Client: My target is a polyketide synthase thioesterase domain-containing protein from Amycolatopsis: MTAAGVRPPLVHKLGSGGTGRGLVALPPAGGGILPYLGLAGSLVRHGDVHALRAAGLADGEEPDTDVPAMVARCLDAILALPSPPDALVGWSLGGVLAWEVAARLAERSGHAAAVVLIDSFVALPSGSGLEAFTEAIEDTLPRTASEAERARFRRTAEAHVHAAAKHAVTVHYDGPALLLACADGPESRQRADWTRLSARLTTRVIEGGHFEVLGPARLPATAGHVEDFLRQVFANGGEPIGGKTWTT

The starting design is a 66-residue minibinder: KKFDAEAFLDAVHDKFGISDDRVELIKIFLSNNPDFDIEDLLDILEDEFGGEFAEEIRRIYRDFMR

A model of the two together, with the target as the first chain:
């Protein structure tokens, strides 16, 4: 063991609604879960809420450098939960991870979790400006952050943005899904791309941009759409998946 | 004596220059989860902002609890 002692956990429990359902938020590019805190307040009405952070944020950690590695890490964390999630939620890269993990869980256990994609892309648009994405993520750090901490968070953000740029989602998913597409982005192409991968996708175009969608100004609209979707799916989908055990 | 989360977050905001939007999201979360364990919040902030930040924020937290 060359690394320092105990590592911080990847999974944070954000609340419990006592419904018997489980909801998991998957990390966006940059890997942090703080963007989900506003939304989590609404998600707890629908079940137990966990959020996953990515590797690479704590001292001594290395970031994952491709989407398949990120998917494997998120899947391992989710399989350690007591029961399968009923919904997977993700913003940006987090939605890609949610989709890919949902497909893996369905193959493994036969359960089709609901998937919420918050301004996620099947493949990053041509000319996306990868440096601009990295800088936007880096700008969330406190002004007082040390040079060493900035370098660590920047390295993780760069790894994630480049991993996302190399990845295109090809897996079809049969579970219910919601896409929230930001109006300021290429929403028509974005919606078309996801629709080719799912017969059960609901799409909504919402006002604002990629980095505003979970911010305080847009949060009420975003949360409203997510809650409406979850209410519909859980009313139509029958018994909570959380009432079933993992296969092994 | 009840922990004043808003005063705590204002002190953190002013000292470290965390964005207004981030502070507002944390306040919204705590408003919707008034019994959320503050130690779990501090762990989340450590993951988001780093260990040096976490050392300072835990010191401020302890001062608020005295």
């Amino acid at each position: 063991m060359t690394a320092a002692g105990v590592r911080p956990p990847l999974v944070h429990k954000l609340g419990s609604g006592g419904t018997g359902r489980g909801l998991v938020a998957l990390p966006p590019a940059g890997g942090g879960i703080l963007p989900y805190l506003g939304l989590a307040g609404s998600l707890v009405r629908h079940g137990d809420v966990h959020a996953l952070r990515a590797a690479g944020l704590a001292d001594g950690e290395e970031p994952d450098t491709d989407v398949p590695a990120m998917v494997a890490r998120c899947l391992d964390a989710i399989l350690a939960l007591p029961s399968p999630p009923d919904a997977l939620v993700g913003w940006s890269l987090g939605g890609v991870l949610a989709w890919e993990v949902a497909a893996r869980l369905a193959e493994r256990s036969g359960h089709a979790a609901a998937v919420v994609l918050i301004d996620s892309f099947v493949a990053l648009p041509s000319g996306s400006g990868l440096e601009a994405f990295t800088e936007a993520i880096e700008d969330t750090l406190p002004r007082t952050a040390s040079e060493a901490e900035r370098a660590r968070f920047r390295r993780t953000a760069e790894a994630h943005v480049h991993a996302a740029a190399k990845h295109a989602v090809t897996v079809h998913y049969d579970g219910p899904a919601l896409l929230l597409a930001c109006a300021d982005g290429p929403e028509s192409r974005q919606r078309a791309d996801w629709t080719r991968l799912s017969a059960r996708l609901t799409t909504r175009v919402i006002e604002g941009g990629h980095f505003e969608v979970l911010g305080p100004a847009r949060l009420p609209a975003t949360a409203g759409h997510v809650e409406d979707f979850l209410r519909q799916v859980f009313a139509n989908g029958g018994e909570p998946i959380g009432g079933k055990t993992w296969t092994t | 004596k009840k922990f004043d989360a808003e005063a705590f977050l204002d002190a953190v905001h002013d000292k470290f220059g965390i964005s207004d939007d981030r502070v507002e999201l944390i306040k919204i979360f705590l408003s919707n989860n008034p019994d959320f364990d503050i130690e779990d919040l501090l762990d989340i902030l450590e993951d988001e902002f780093g260990g040096e930040f976490a050392e300072e924020i835990r010191r401020i937290y302890r001062d608020f609890m005295r």

How does it sit?

Consultant: The structures are models, and every verdict on binding is a prediction from a computed interface score, not a measurement. The binder's second helix lays L25 against target G215 and P216, and F29 against target L14, L37 and A40. Its third helix meets the target's G32 to L34 stretch, while binder D47 forms a salt bridge with target R53. Its first and fourth helices meet the target loop running through P142 to S146.

Client: What happens with I18V+I44L?

Consultant: This candidate is far inferior to the start by the score. Binder I18, in a loop, touches target P142, but the shorter valine finds no steady partner. In helix 3, leucine at 44 keeps target I33 and loses H12. Binder E52 also loses its contacts. Either mutation could be responsible.

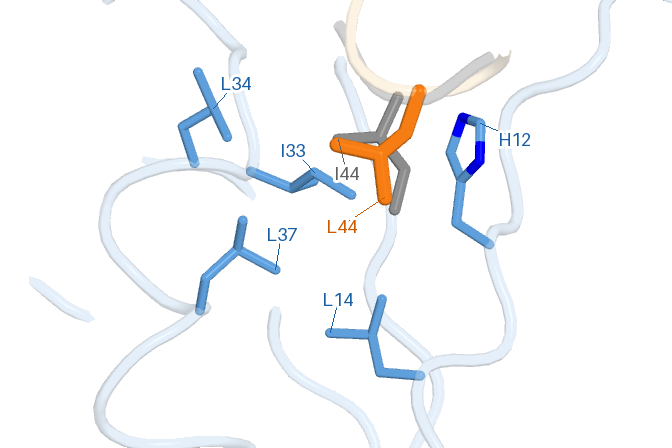
I44L is shown near target H12 and I33, with the old side chain gray, the new one orange and target residues blue. The close-ups each come from a single predicted structure, whose polar contacts are dashed; the description keeps to bonds found in a majority of the models.

Client: And G17A+I44Q?

Consultant: The predicted effect is strongly negative. Binder loop residue G17 originally grazes target P142 and R143, and binder I44 rests against target H12 and I33. The mutant cannot be placed reliably on the target, so there are no new contacts to explain the drop.

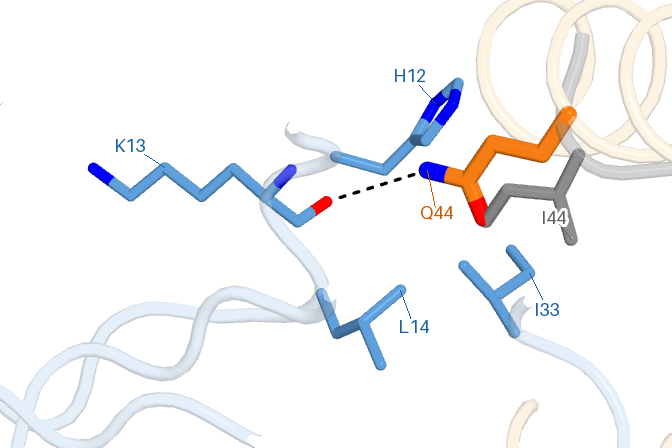
I44Q appears with target H12, K13, L14 and I33.

Client: What about E48K alone?

Consultant: It is predicted to be strongly deleterious. In helix 3, binder E48 hydrogen-bonds to the backbone of target I33 and L34, whereas lysine only leans on L34. A carboxylate can accept hydrogen bonds from backbone NH groups and lysine's charged amine cannot, which probably explains the loss.

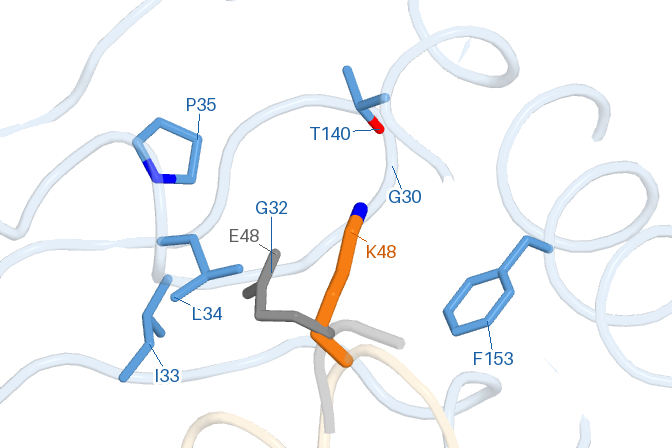
E48K is shown beside target G32, I33 and L34.

Client: How does I18L fare?

Consultant: It is predicted to be neutral, so the start remains the best design so far. Leucine reaches target P142 just as isoleucine does, suggesting that either hydrophobic shape suits the proline ring.

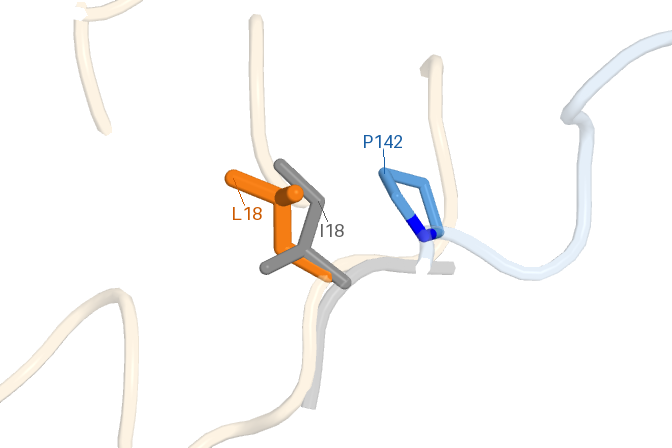
I18L is drawn with target P142.

Client: What does F16Q do?

Consultant: The score hardly moves. In helix 1, binder F16 lies against target T144 and makes a backbone hydrogen bond with target R143. Glutamine instead hydrogen-bonds to T144 through both backbone and side chain, apparently an even trade.

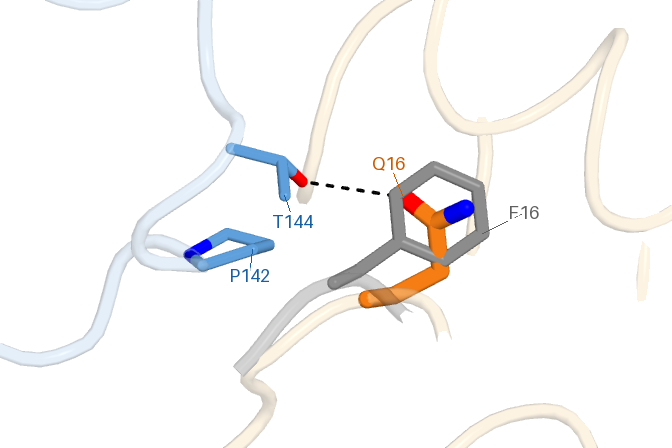
F16Q appears beside target P142 and T144.

Client: And L25F+E48Q?

Consultant: That pair is far inferior by the score. The binder shifts, and its position 25 moves from target G215 and P216 to L34 and L37. Uncharged glutamine at 48 touches target I33 and L34 but loses the hydrogen bonds to their backbone. Added bulk and lost bonds may both matter.

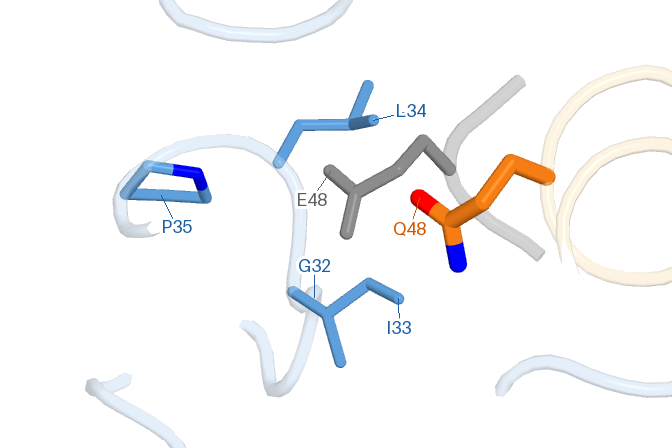
E48Q is shown with target G32, I33, L34 and P35.

Client: How about L25V+F53H?

Consultant: The predicted effect is negligible, and neither mutation is kept. Valine preserves the contacts with target G215 and P216. In helix 4, histidine trades phenylalanine's contact with target P142 for hydrogen bonds to target T144 and E149. The mutations could each be neutral, or could offset one another.

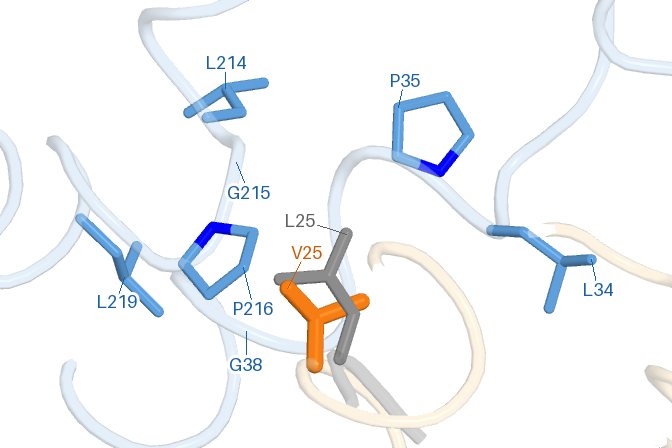
L25V is drawn near target G215, P216 and L219.

Client: What comes of I26N+F53I?

Consultant: This candidate is predicted to be deleterious. In helix 2, binder I26 contacts target L34, whereas polar asparagine only brushes target L37. Isoleucine at 53 keeps target P142 and adds A145, but binder E52 loses its hydrogen bond to target S146. Lost hydrophobic contact is a plausible cause, though neither mutation is isolated.

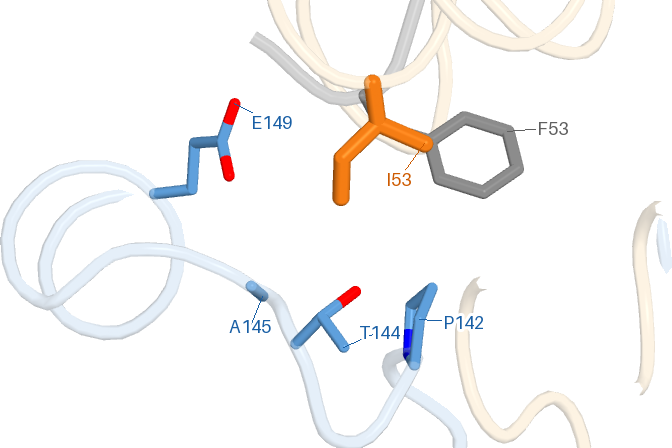
F53I appears with target P142, T144, A145 and E149.

Client: And F29L?

Consultant: By the score, it is inferior to the start. Leucine still meets target L37 and A40 but no longer reaches L14. Binder L25 and I28 gain contact with target G38, yet that seems not to replace the aromatic ring's reach across this hydrophobic patch.

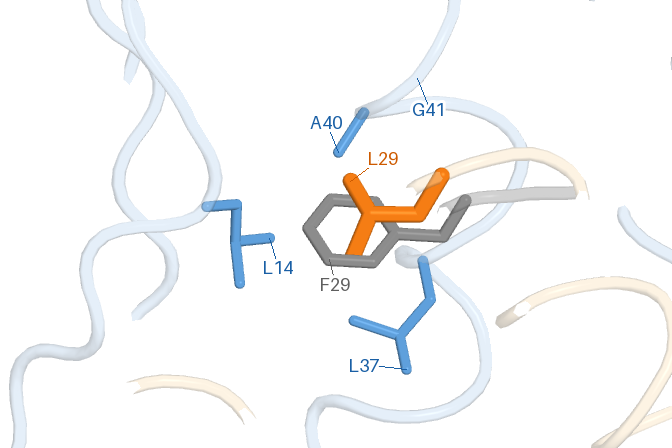
F29L is shown among target L14, L37, A40 and G41.

Client: What about I18V+L25A?

Consultant: Their predicted effect is sharply negative. Valine at 18 again loses target P142, while alanine at 25 gives up target G215 and P216 and merely skims L34 and L37. Both side chains may be too short. I18V now features in two poor candidates, but always with another mutation.

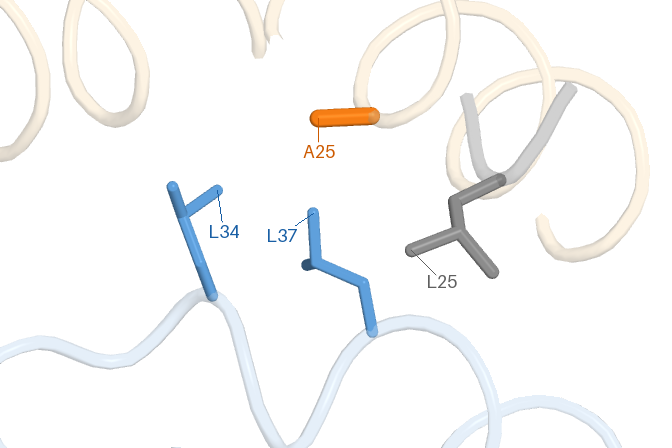
L25A is shown near target L34 and L37, with the old binder laid onto the new pose.

Client: How does E48I+F49E compare?

Consultant: It is inferior by the score. Isoleucine at 48 touches target I33 and R53, but its side chain cannot make glutamate's hydrogen bonds. Next door in helix 3, position 49 still meets target L34 and P142, now placing a charge against nonpolar groups. Either change could be costly.

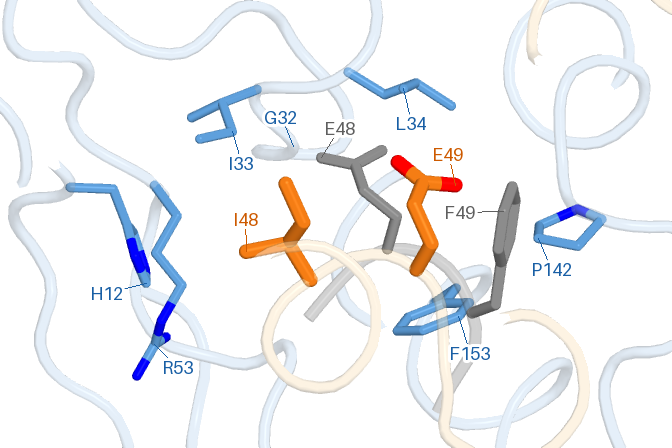
E48I+F49E appears with target I33, L34, R53 and P142.

Client: What does F53Q do?

Consultant: It is predicted to be beneficial, and this candidate becomes the best design so far. Glutamine leaves target P142, settles against T144 and A145, and hydrogen-bonds to target E149 and to both the backbone and side chain of T144. An amide can donate and accept hydrogen bonds, which likely suits this polar spot. Histidine reaches similar partners without a gain, but comes paired with L25V.

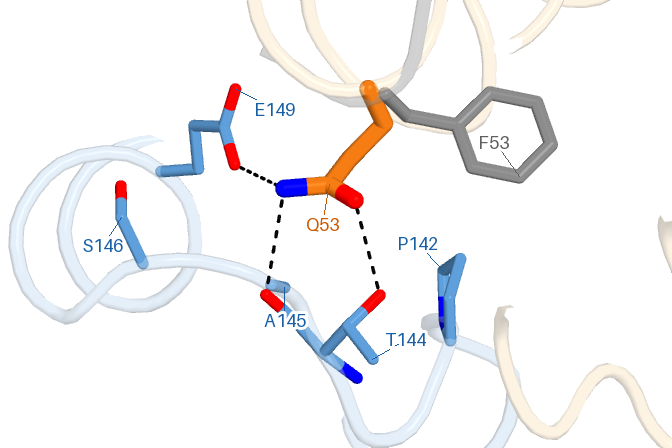
F53Q is drawn with target P142, T144, A145 and E149.

Client: With that carried forward, what about L25Y+F49H?

Consultant: The pair is predicted to be highly deleterious. Tyrosine at 25 keeps target P216 and adds P35, L214 and G215, while histidine at 49 keeps target P142 but loses L34. Binder D47 also loses its salt bridge to target R53. The bulkier tyrosine or the more polar histidine may unsettle the wider fit.

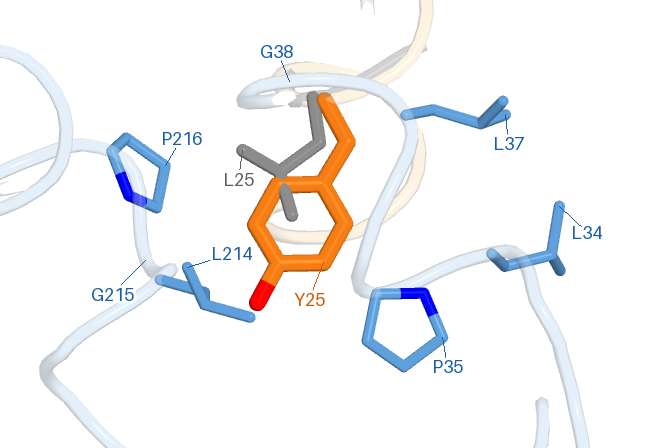
L25Y appears beside target P35, L214, G215 and P216.

Client: And N32K+E48D?

Consultant: This candidate is superior by the score to the best design so far, so both mutations join F53Q. In helix 2, lysine at 32 keeps the contact with target G41 and adds a hydrogen bond to target S42, despite the like charge of target R45 nearby. Aspartate at 48 bonds to the backbone of target I33 and L34, where glutamate in the F53Q design bonds only to I33. Either mutation, or both, could supply the gain.

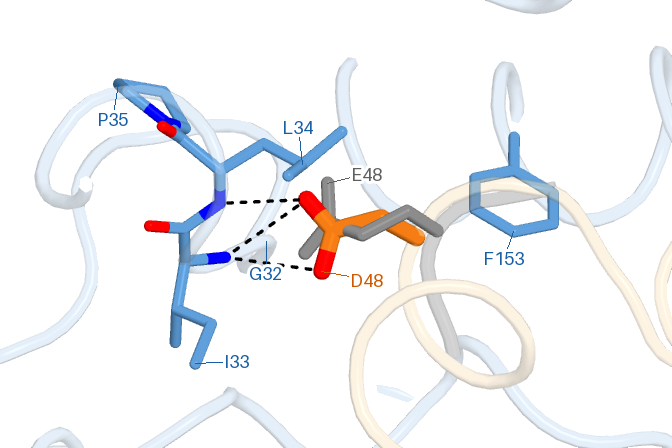
E48D is shown beside target G32, I33 and L34.

Client: What happens with S19K?

Consultant: Its predicted effect is neutral, and it is not kept. Binder loop residue S19 has no steady target partner, whereas lysine reaches target T140. That added contact apparently counts for little.

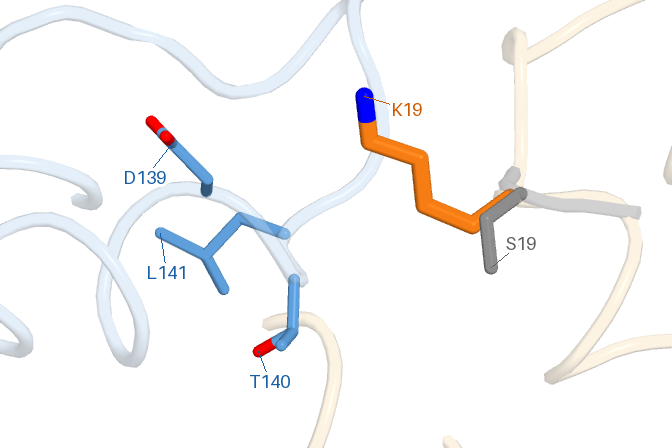
S19K is drawn with target D139, T140 and L141.

Client: Which design is best overall?

Consultant: The one carrying N32K+E48D+F53Q, which is far superior to the start by the score: KKFDAEAFLDAVHDKFGISDDRVELIKIFLSKNPDFDIEDLLDILEDDFGGEQAEEIRRIYRDFMR

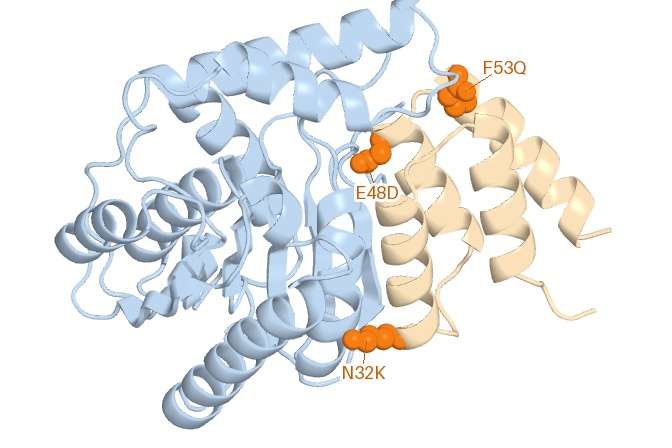
The final complex shows the target in pale blue and the binder in pale orange, with the N32K, E48D and F53Q side chains as orange spheres.

Client: So what does this target want from a binder?

Consultant: The predictions favor a carboxylate at binder position 48, facing the backbone of target I33 and L34; the best design pairs aspartate there with lysine at 32. They also favor glutamine at 53, bonding to target T144 and E149, and phenylalanine over leucine at 29, spanning target L14, L37 and A40.

Around those, the best design keeps its D47 salt bridge and hydrophobic side chains at 18, 25, 26, 44 and 49, though the evidence there comes mostly from paired mutations. Leucine at 18, glutamine at 16 and lysine at 19 are tolerated. The predictions argue most clearly against a positive charge at 48 and, more tentatively, against uncharged residues there, valine at 18, alanine or aromatic rings at 25, replacing isoleucine at 44, and polar side chains at 26 or 49, which face target L34.